Target, an acetyltransferase from Gammaproteobacteria: MVRAVEIKEALVTYQAIHHPMEKMFTVVLDQGHEAKVTYSQQGMVLHLDYSEVPEALRGKGYGGTMMEAVLHAIEQEGFKVVPECSYIKHYMDTHKDWAHLRAS

Starting binder, a nanobody: QVQLQESGGGLVQPGGSLRLSCAASGFSISTYGMRWYRQAPGEEREFVAFINIDGSVTNYADSVKGRFTISRDNGKNTLYLQMNSLKPEDTAVYFCVAIDLAGARSWGQGTQVTVSS

In silico complex, binder last:
């Protein structure tokens, strides 16, 4: 049974910033590094075509951190997703919590 | 203290309806996206429905589309799930979740829904 977990409003660790003019999301990570996800847009569908975690942070779980933050922002803004990037496709295939965002 | 409390669960026959409520206290839901999840015995938690801050965006799991409706009343600080055409496979403990802009989640305690003839 899942118990209630108290969340303080100030407990913000990673947040995606949407840059609609550049068609990308960025996430400030640890040590001043930044991840990004770029897209092309067809109406309310974002085709996520590229993702990048800085080389210094690769292999340390930051890809998941990036994906959680970006998919959260996408959900809140009302978009659907086609994962064109192989990493993103694999992430969404293996994290069923985000299946409802697939455009199909 | 931040709390979410679900209610409205119970025993219902297949084809029946229930309305779940999730009352929040200690914070305002008006700045949170809200979700319903469910968990059947021996299963992982399953996403059911999402509603964004002002209610302009909703999403549903395929298994409940057309049968369930998520809604919110920010003035009453309450999230709802209207469940129609209930099936035995909808039997589960249902949880509401508040999600801030950074994705941090606050979970309710759950309410049992049992669909059985």
């Amino acid at each position: 049974m899942v118990r209630a977990v108290e969340i303080k409003e100030a407990l913000v660790t990673y947040q995606a910033i949407h840059h609609p003019m550049e068609k990308m999301f960025t996430v400030v990570l640890d040590q001043g590094h930044e991840a990004k996800v770029t897209y092309s847009q067809q109406g309310m569908v974002l085709h996520l075509d590229y993702s990048e975690v800085p080389e210094a942070l690769r292999g340390k779980g930051y890809g998941g951190t990036m994906m959680e933050a970006v998919l959260h922002a996408i959900e809140q803004e009302g978009f659907k997703v086609v994962p064109e990037c192989s990493y993103i496709k694999h992430y969404m295939d293996t994290h069923k919590d985000w299946a409802h965002l697939r455009a199909s | 203290q931040v709390q979410l409390q679900e209610s409205g669960g119970g025993l219902v026959q297949p084809g029946g309806s229930l309305r779940l409520s999730c009352a929040a206290s200690g914070f305002s839901i008006s700045t949170y996206g809200m979700r319903w999840y469910r968990q059947a015995p021996g299963e992982e938690r399953e996403f059911v429905a999402f509603i964004n801050i002002d209610g302009s965006v909703t999403n549903y799991a395929d298994s409940v589309k057309g049968r369930f409706t998520i809604s919110r009343d920010n003035g009453k600080n309450t999230l709802y799930l209207q469940m129609n055409s209930l099936k035995p496979e909808d039997t589960a403990v249902y949880f509401c979740v508040a999600i801030d802009l950074a994705g941090a989640r606050s979970w309710g305690q759950g309410t049992q829904v049992t669909v059985s003839s």

The site includes a target helix bearing Glu68, His72, Glu75 and Gln76, a helical patch around Asp97 and His100, and loops near the N-terminus. The binder meets it with its framework and all three CDR loops. Numbering is sequential along each chain rather than by an antibody scheme. All structures and binding effects here are computed predictions, not laboratory measurements.

## Candidate 1

Q: Are p.Thr58Ile and p.Ile99Val predicted to make a better or a worse binder?

A: A far worse binder, with no reliable pose. Thr58 in CDR2 has no steady target contact, while Ile99 in CDR3 rests against target His72. The shorter valine may weaken that packing, but neither swap is tested alone.

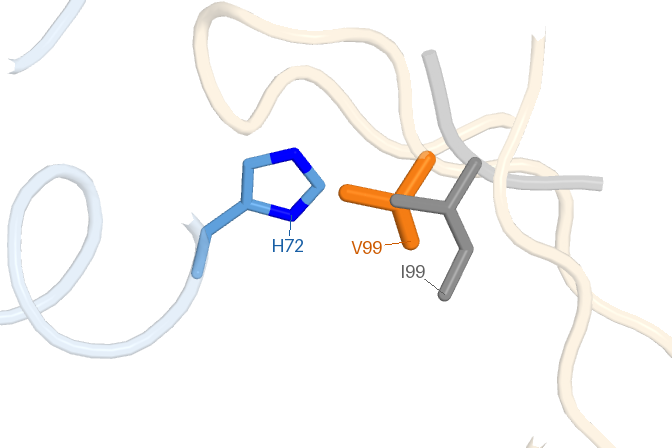
The p.Ile99Val swap beside target His72, with the old side chain gray, the new one orange and target residues blue. Here and below, any dashes link polar atoms that lie close in one sampled model; the discussion ignores those that don't recur across predictions.

## Candidate 2

Q: Is the p.Arg35Met variant expected to hold the target more tightly?

A: Seemingly not; its predicted grip loosens greatly. Arg35 in CDR1 forms salt bridges with target Glu75 and Asp97. Uncharged methionine cannot, which probably explains why the variant finds no convincing placement.

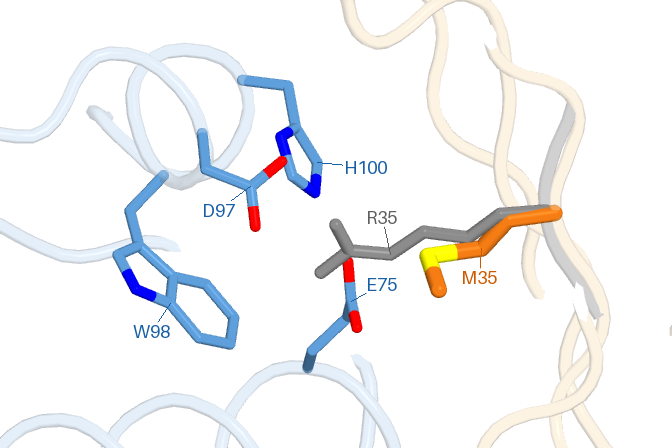
The p.Arg35Met swap, overlaid on the earlier pose, near target Glu75 and Asp97.

## Candidate 3

Q: Do p.Leu101Ser and p.Ala102Pro give the target a stronger predicted partner?

A: Yes, and this becomes the parent sequence for further swaps. In CDR3, Leu101 only grazes target Gln15, whereas serine hydrogen-bonds to the target's Tyr14 backbone and lies against its His72. Proline trades alanine's contact with target Val12 for Thr13, Tyr14 and Glu68, and its ring may stiffen the loop. The pair succeeds even though binder Arg35 and Arg105 lose their salt bridges to target Asp97.

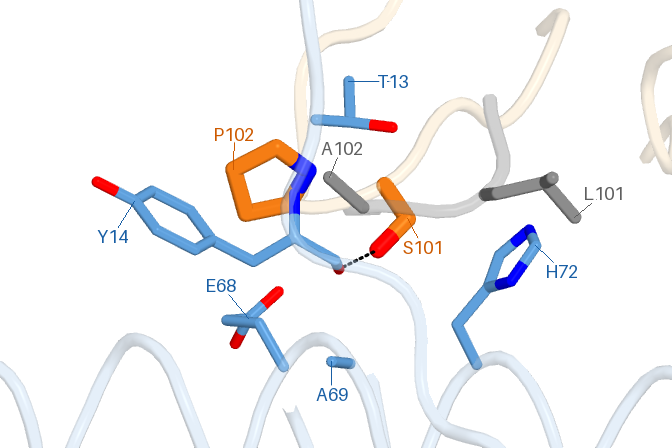
The p.Leu101Ser and p.Ala102Pro swaps near target Thr13, Tyr14, Glu68 and His72, with the old binder overlaid on the new pose.

## Candidate 4

Q: Are p.Gly33Asn and p.Ser101Ala predicted to improve on the parent sequence?

A: No, a step backward. Asn33 in CDR1 hydrogen-bonds to target Gln76, which glycine hardly reaches, while Ala101 gives up serine's contacts for target Thr13. The binder shifts, and its Asn52 loses a hydrogen bond to the target's Gln76 backbone. Those losses may outweigh the gains.

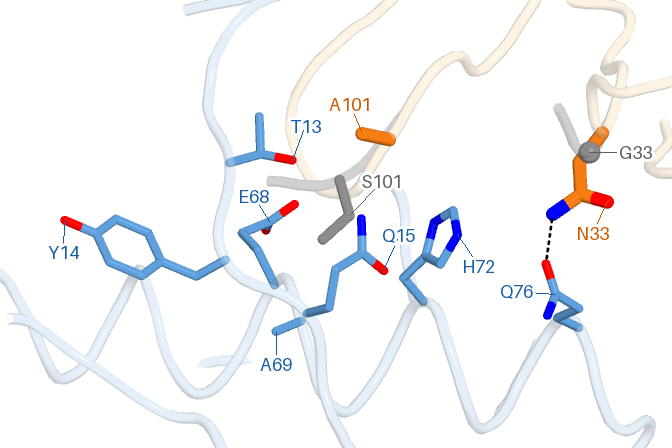
The p.Gly33Asn and p.Ser101Ala swaps with target Thr13, Tyr14, His72 and Gln76.

## Candidate 5

Q: Do p.Ile53Ser and p.Pro102Ala gain, preserve or sacrifice binding strength?

A: Predicted strength is sacrificed. Position 53 in CDR2 just brushes target Gln76 with either side chain. Alanine reduces proline's packing against target Thr13, Tyr14 and Glu68 to a light touch on the first two, and the pose moves. The missing ring seems the likelier cause.

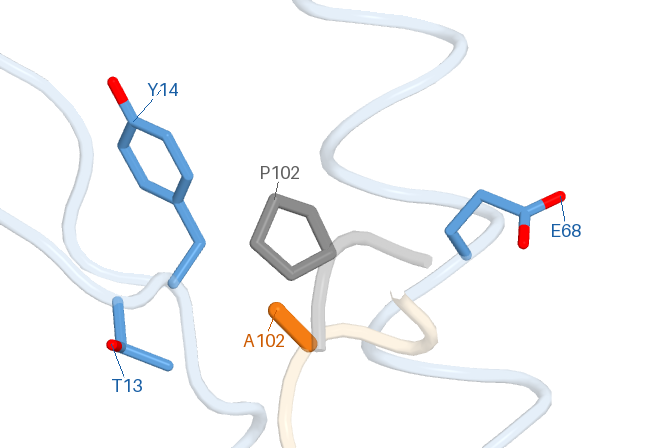
The p.Pro102Ala swap beside target Thr13, Tyr14 and Glu68.

## Candidate 6

Q: How does p.Gly33Asn fare alone: better, worse or equivalent?

A: A worse binder, by prediction. Asparagine again turns a faint contact with target Gln76 into a hydrogen bond, and again the binder shifts. The contacts do not explain the decline, but a new hydrogen bond evidently guarantees nothing.

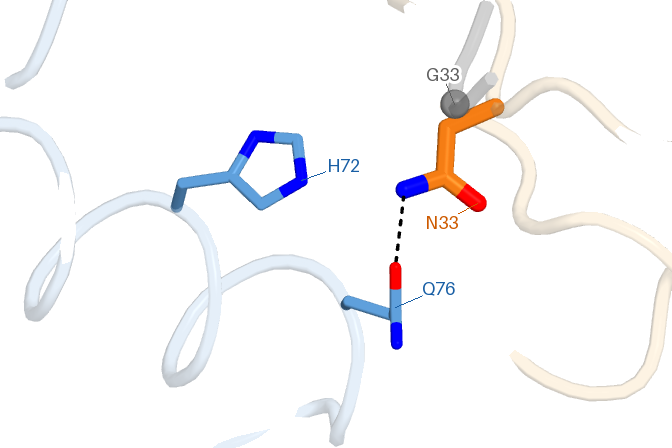
The p.Gly33Asn swap beside target His72 and Gln76.

## Candidate 7

Q: Do p.Gly33Ser, p.Val57Pro, p.Pro102Ile and p.Arg105Lys make a better or a worse binder?

A: A far worse predicted binder, without a dependable pose. The swaps alter Val57 in CDR2, which lies against target Gly78, the well-packed Pro102, and Arg105 in CDR3, which pairs with target Glu68. Any of the four changes could contribute.

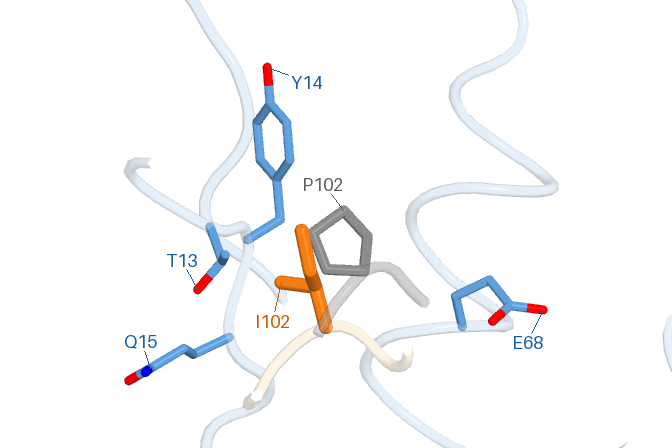
The p.Pro102Ile swap, overlaid on the earlier pose, near target Thr13, Tyr14 and Glu68.

## Candidate 8

Q: Is the p.Ala104Arg variant expected to hold the target more tightly?

A: Seemingly yes, and it becomes the parent sequence. Ala104 in CDR3 has no steady contact, and arginine only skims target Lys8, so the benefit may be indirect. Binder Arg35 regains its salt bridge with target Asp97 and hydrogen-bonds to that residue's backbone, while binder Pro102 settles against target His72.

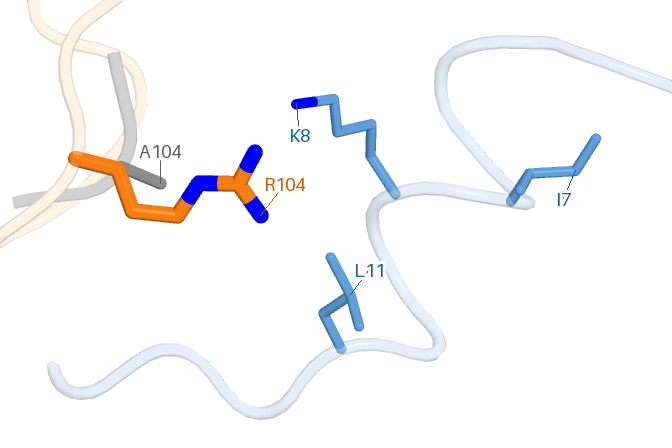
The p.Ala104Arg swap near target Ile7, Lys8 and Leu11.

## Candidate 9

Q: Does p.Arg35Leu give the target a stronger predicted partner?

A: No, a far weaker one that cannot be placed with confidence. Leucine cannot reproduce arginine's salt bridges to target Glu75 and Asp97, or its hydrogen bond to the latter's backbone. As with methionine, a hydrophobic side chain appears ill suited to this acidic patch.

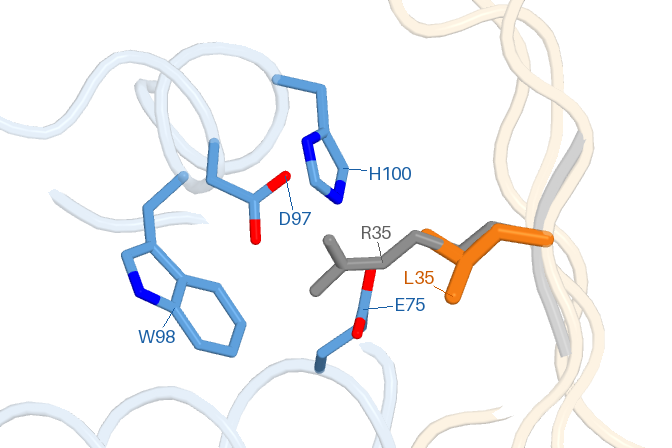
The p.Arg35Leu swap, overlaid on the earlier pose, near target Glu75 and Asp97.

## Candidate 10

Q: Is p.Asp100Trp predicted to improve on the parent sequence?

A: No, a step backward. Asp100 in CDR3 has no steady partner, and tryptophan reaches target Ile7. Other packing appears too, but binder Arg35 loses its hydrogen bond to the target backbone, and binder Asn52 and Pro102 stop packing against target Gln76 and Glu68, respectively. Accommodating the large ring may cost more than it returns.

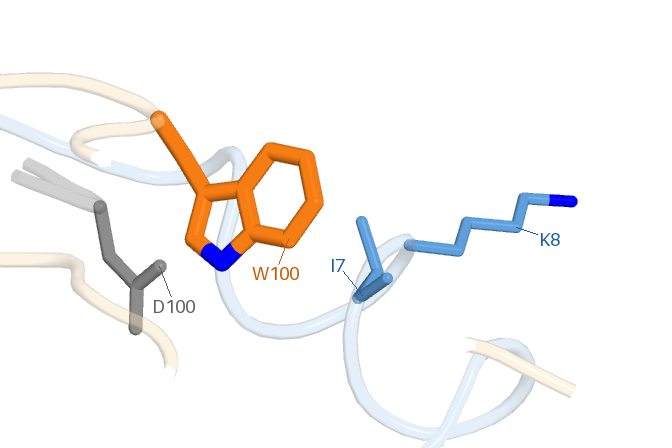
The p.Asp100Trp swap beside target Ile7 and Lys8.

## Candidate 11

Q: Do p.Phe50Trp, p.Pro102Leu, p.Gly103Leu and p.Arg105Lys gain, preserve or sacrifice binding strength?

A: Much predicted strength is sacrificed, and no clear pose emerges. In the parent, Phe50 in CDR2 covers target Glu75 and Gln76. The three CDR3 residues all engage target Glu68, through packing, a backbone hydrogen bond and a salt bridge, respectively. Added bulk may crowd this helix.

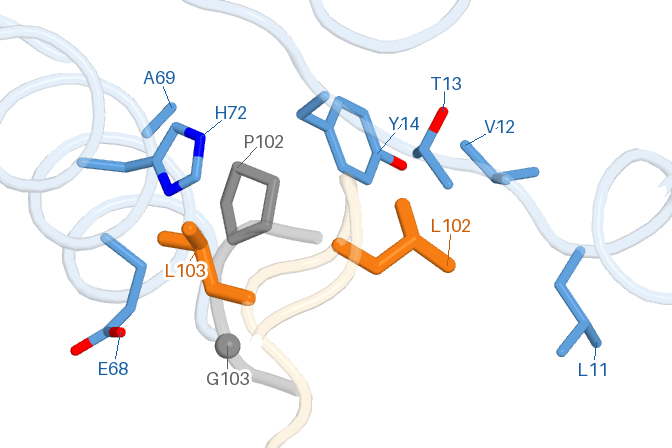
The p.Pro102Leu and p.Gly103Leu swaps, overlaid on the earlier pose, near target Glu68, Ala69 and His72.

## Candidate 12

Q: How do p.Asp100Ser and p.Pro102Ala fare: better, worse or equivalent?

A: Far worse, by prediction. Ser100 gains a contact with target Glu9, but Ala102 meets target Thr13 instead of proline's Glu68, Ala69 and His72. The pose shifts, and binder Gly103 loses its hydrogen bond to target Glu68. Removing proline is again a plausible cause.

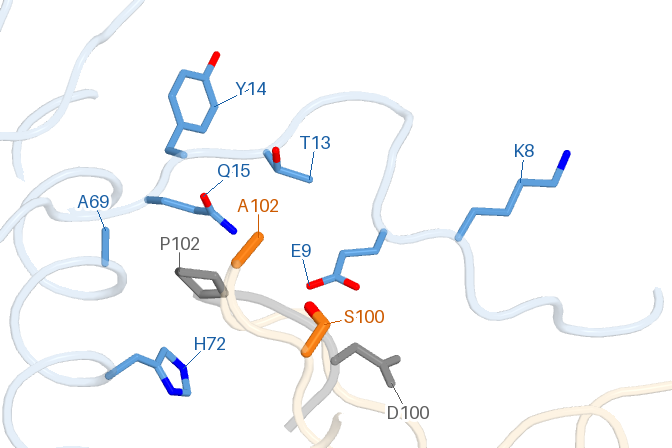
The p.Asp100Ser and p.Pro102Ala swaps with target Glu9, Thr13, Ala69 and His72.

## Candidate 13

Q: Do p.Gly33Asn, p.Asp100Ser, p.Ser101Ala and p.Arg104Phe make a better or a worse binder?

A: A better predicted binder, and all four swaps enter the parent sequence. Phe104 lies against target Val12 and Thr13, whereas arginine only skims Lys8. Asn33 adds a hydrogen bond to target Gln76, position 101 stays against target Thr13, and position 100 still lacks a steady contact. Three of these swaps appear in earlier losing candidates, so the aromatic packing may drive the gain, or the combination may matter. No variant separates these explanations.

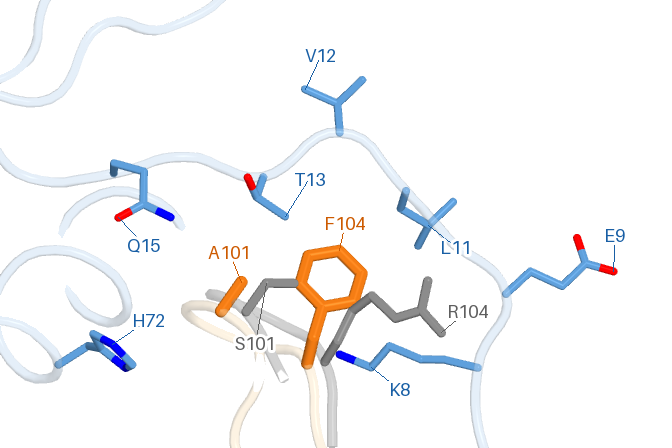
The p.Arg104Phe and p.Ser101Ala swaps near target Lys8, Val12 and Thr13, with the old binder overlaid on the new pose.

## Candidate 14

Q: Is the variant with p.Asn33Thr and p.Arg35Met expected to hold the target more tightly?

A: Seemingly not; its modelled grip loosens sharply, leaving no trustworthy pose. CDR1 gives up both the asparagine bonded to target Gln76 and the arginine engaging target Glu75 and Asp97. The earlier single swaps suggest that losing arginine could be enough.

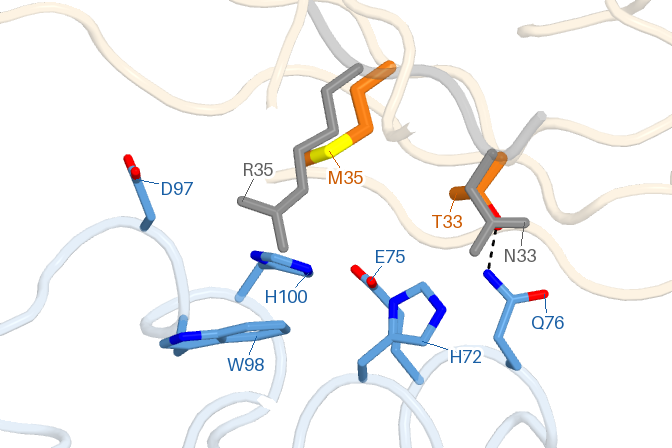
The p.Asn33Thr and p.Arg35Met swaps with target Glu75, Gln76 and Asp97.

## Candidate 15

Q: Do p.Asn33Pro, p.Phe50Ile, p.Asn52Tyr and p.Gly103Asp give the target a stronger predicted partner?

A: No, a far weaker one, with uncertain placement. In the parent, Asn33 and Asn52 both hydrogen-bond to target Gln76, Phe50 rests on target Glu75, and Gly103 has no steady contact. Disturbing so much around the end of one helix may explain the result.

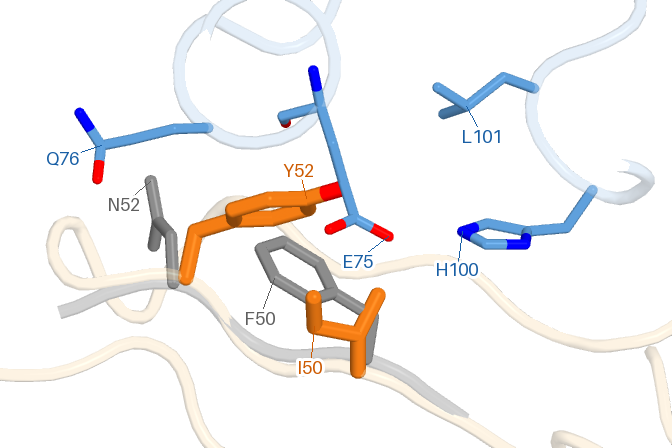
The p.Phe50Ile and p.Asn52Tyr swaps, overlaid on the earlier pose, near target Glu75 and Gln76.

## Candidate 16

Q: Are p.Phe50His, p.Ile99Gln, p.Pro102Phe and p.Phe104Gly predicted to improve on the parent sequence?

A: No, a large step backward, with no credible pose. Ile99 now only grazes target His72, but the other swaps replace rings that sit against target Glu75 (binder Phe50), Gln15, Ala69 and His72 (binder Pro102), and Val12 and Thr13 (binder Phe104). Lost packing is a likely cause.

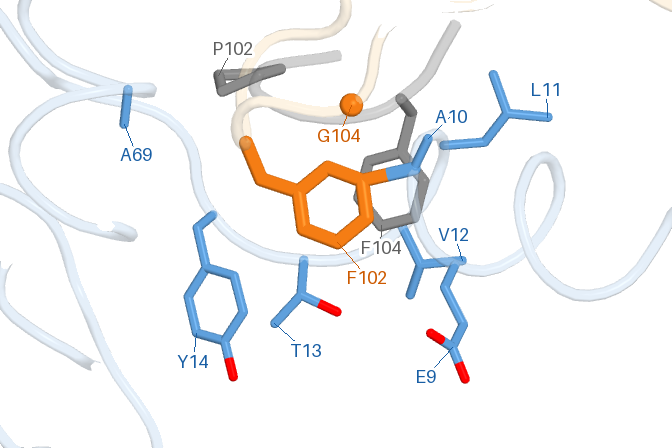
The p.Pro102Phe and p.Phe104Gly swaps with target Val12, Thr13 and Ala69.

## What the target wants

Candidate 13 is the best design overall: QVQLQESGGGLVQPGGSLRLSCAASGFSISTYNMRWYRQAPGEEREFVAFINIDGSVTNYADSVKGRFTISRDNGKNTLYLQMNSLKPEDTAVYFCVAISAPGFRSWGQGTQVTVSS

It carries p.Gly33Asn, p.Asp100Ser, p.Leu101Ala, p.Ala102Pro and p.Ala104Phe. It is predicted to be far better than the start, with moderate confidence in its interface.

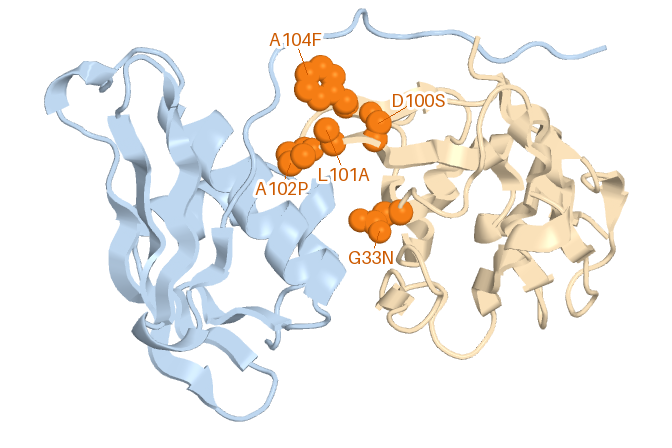
The whole final complex, with the target pale blue, the binder pale orange and side chains that differ from the start as orange spheres.

The predictions most clearly favor arginine at binder position 35, facing target Glu75 and Asp97. In CDR3, they favor proline at 102 against the target helix and phenylalanine at 104 against target Val12 and Thr13, though neither is tested alone. Small side chains at 100 and 101 and asparagine at 33 suit that combination, although the asparagine hurts by itself in an earlier parent.

The favored design also keeps binder Phe50 and Asn52 against target Glu75 and Gln76. Binder Tyr37, Phe47 and Asn59, never varied, cover target Asp97 and His100, and binder Arg105 adds a salt bridge to that aspartate. The predictions argue against hydrophobic replacements at 35, tryptophan at 100, and combinations that remove Pro102 or Phe50.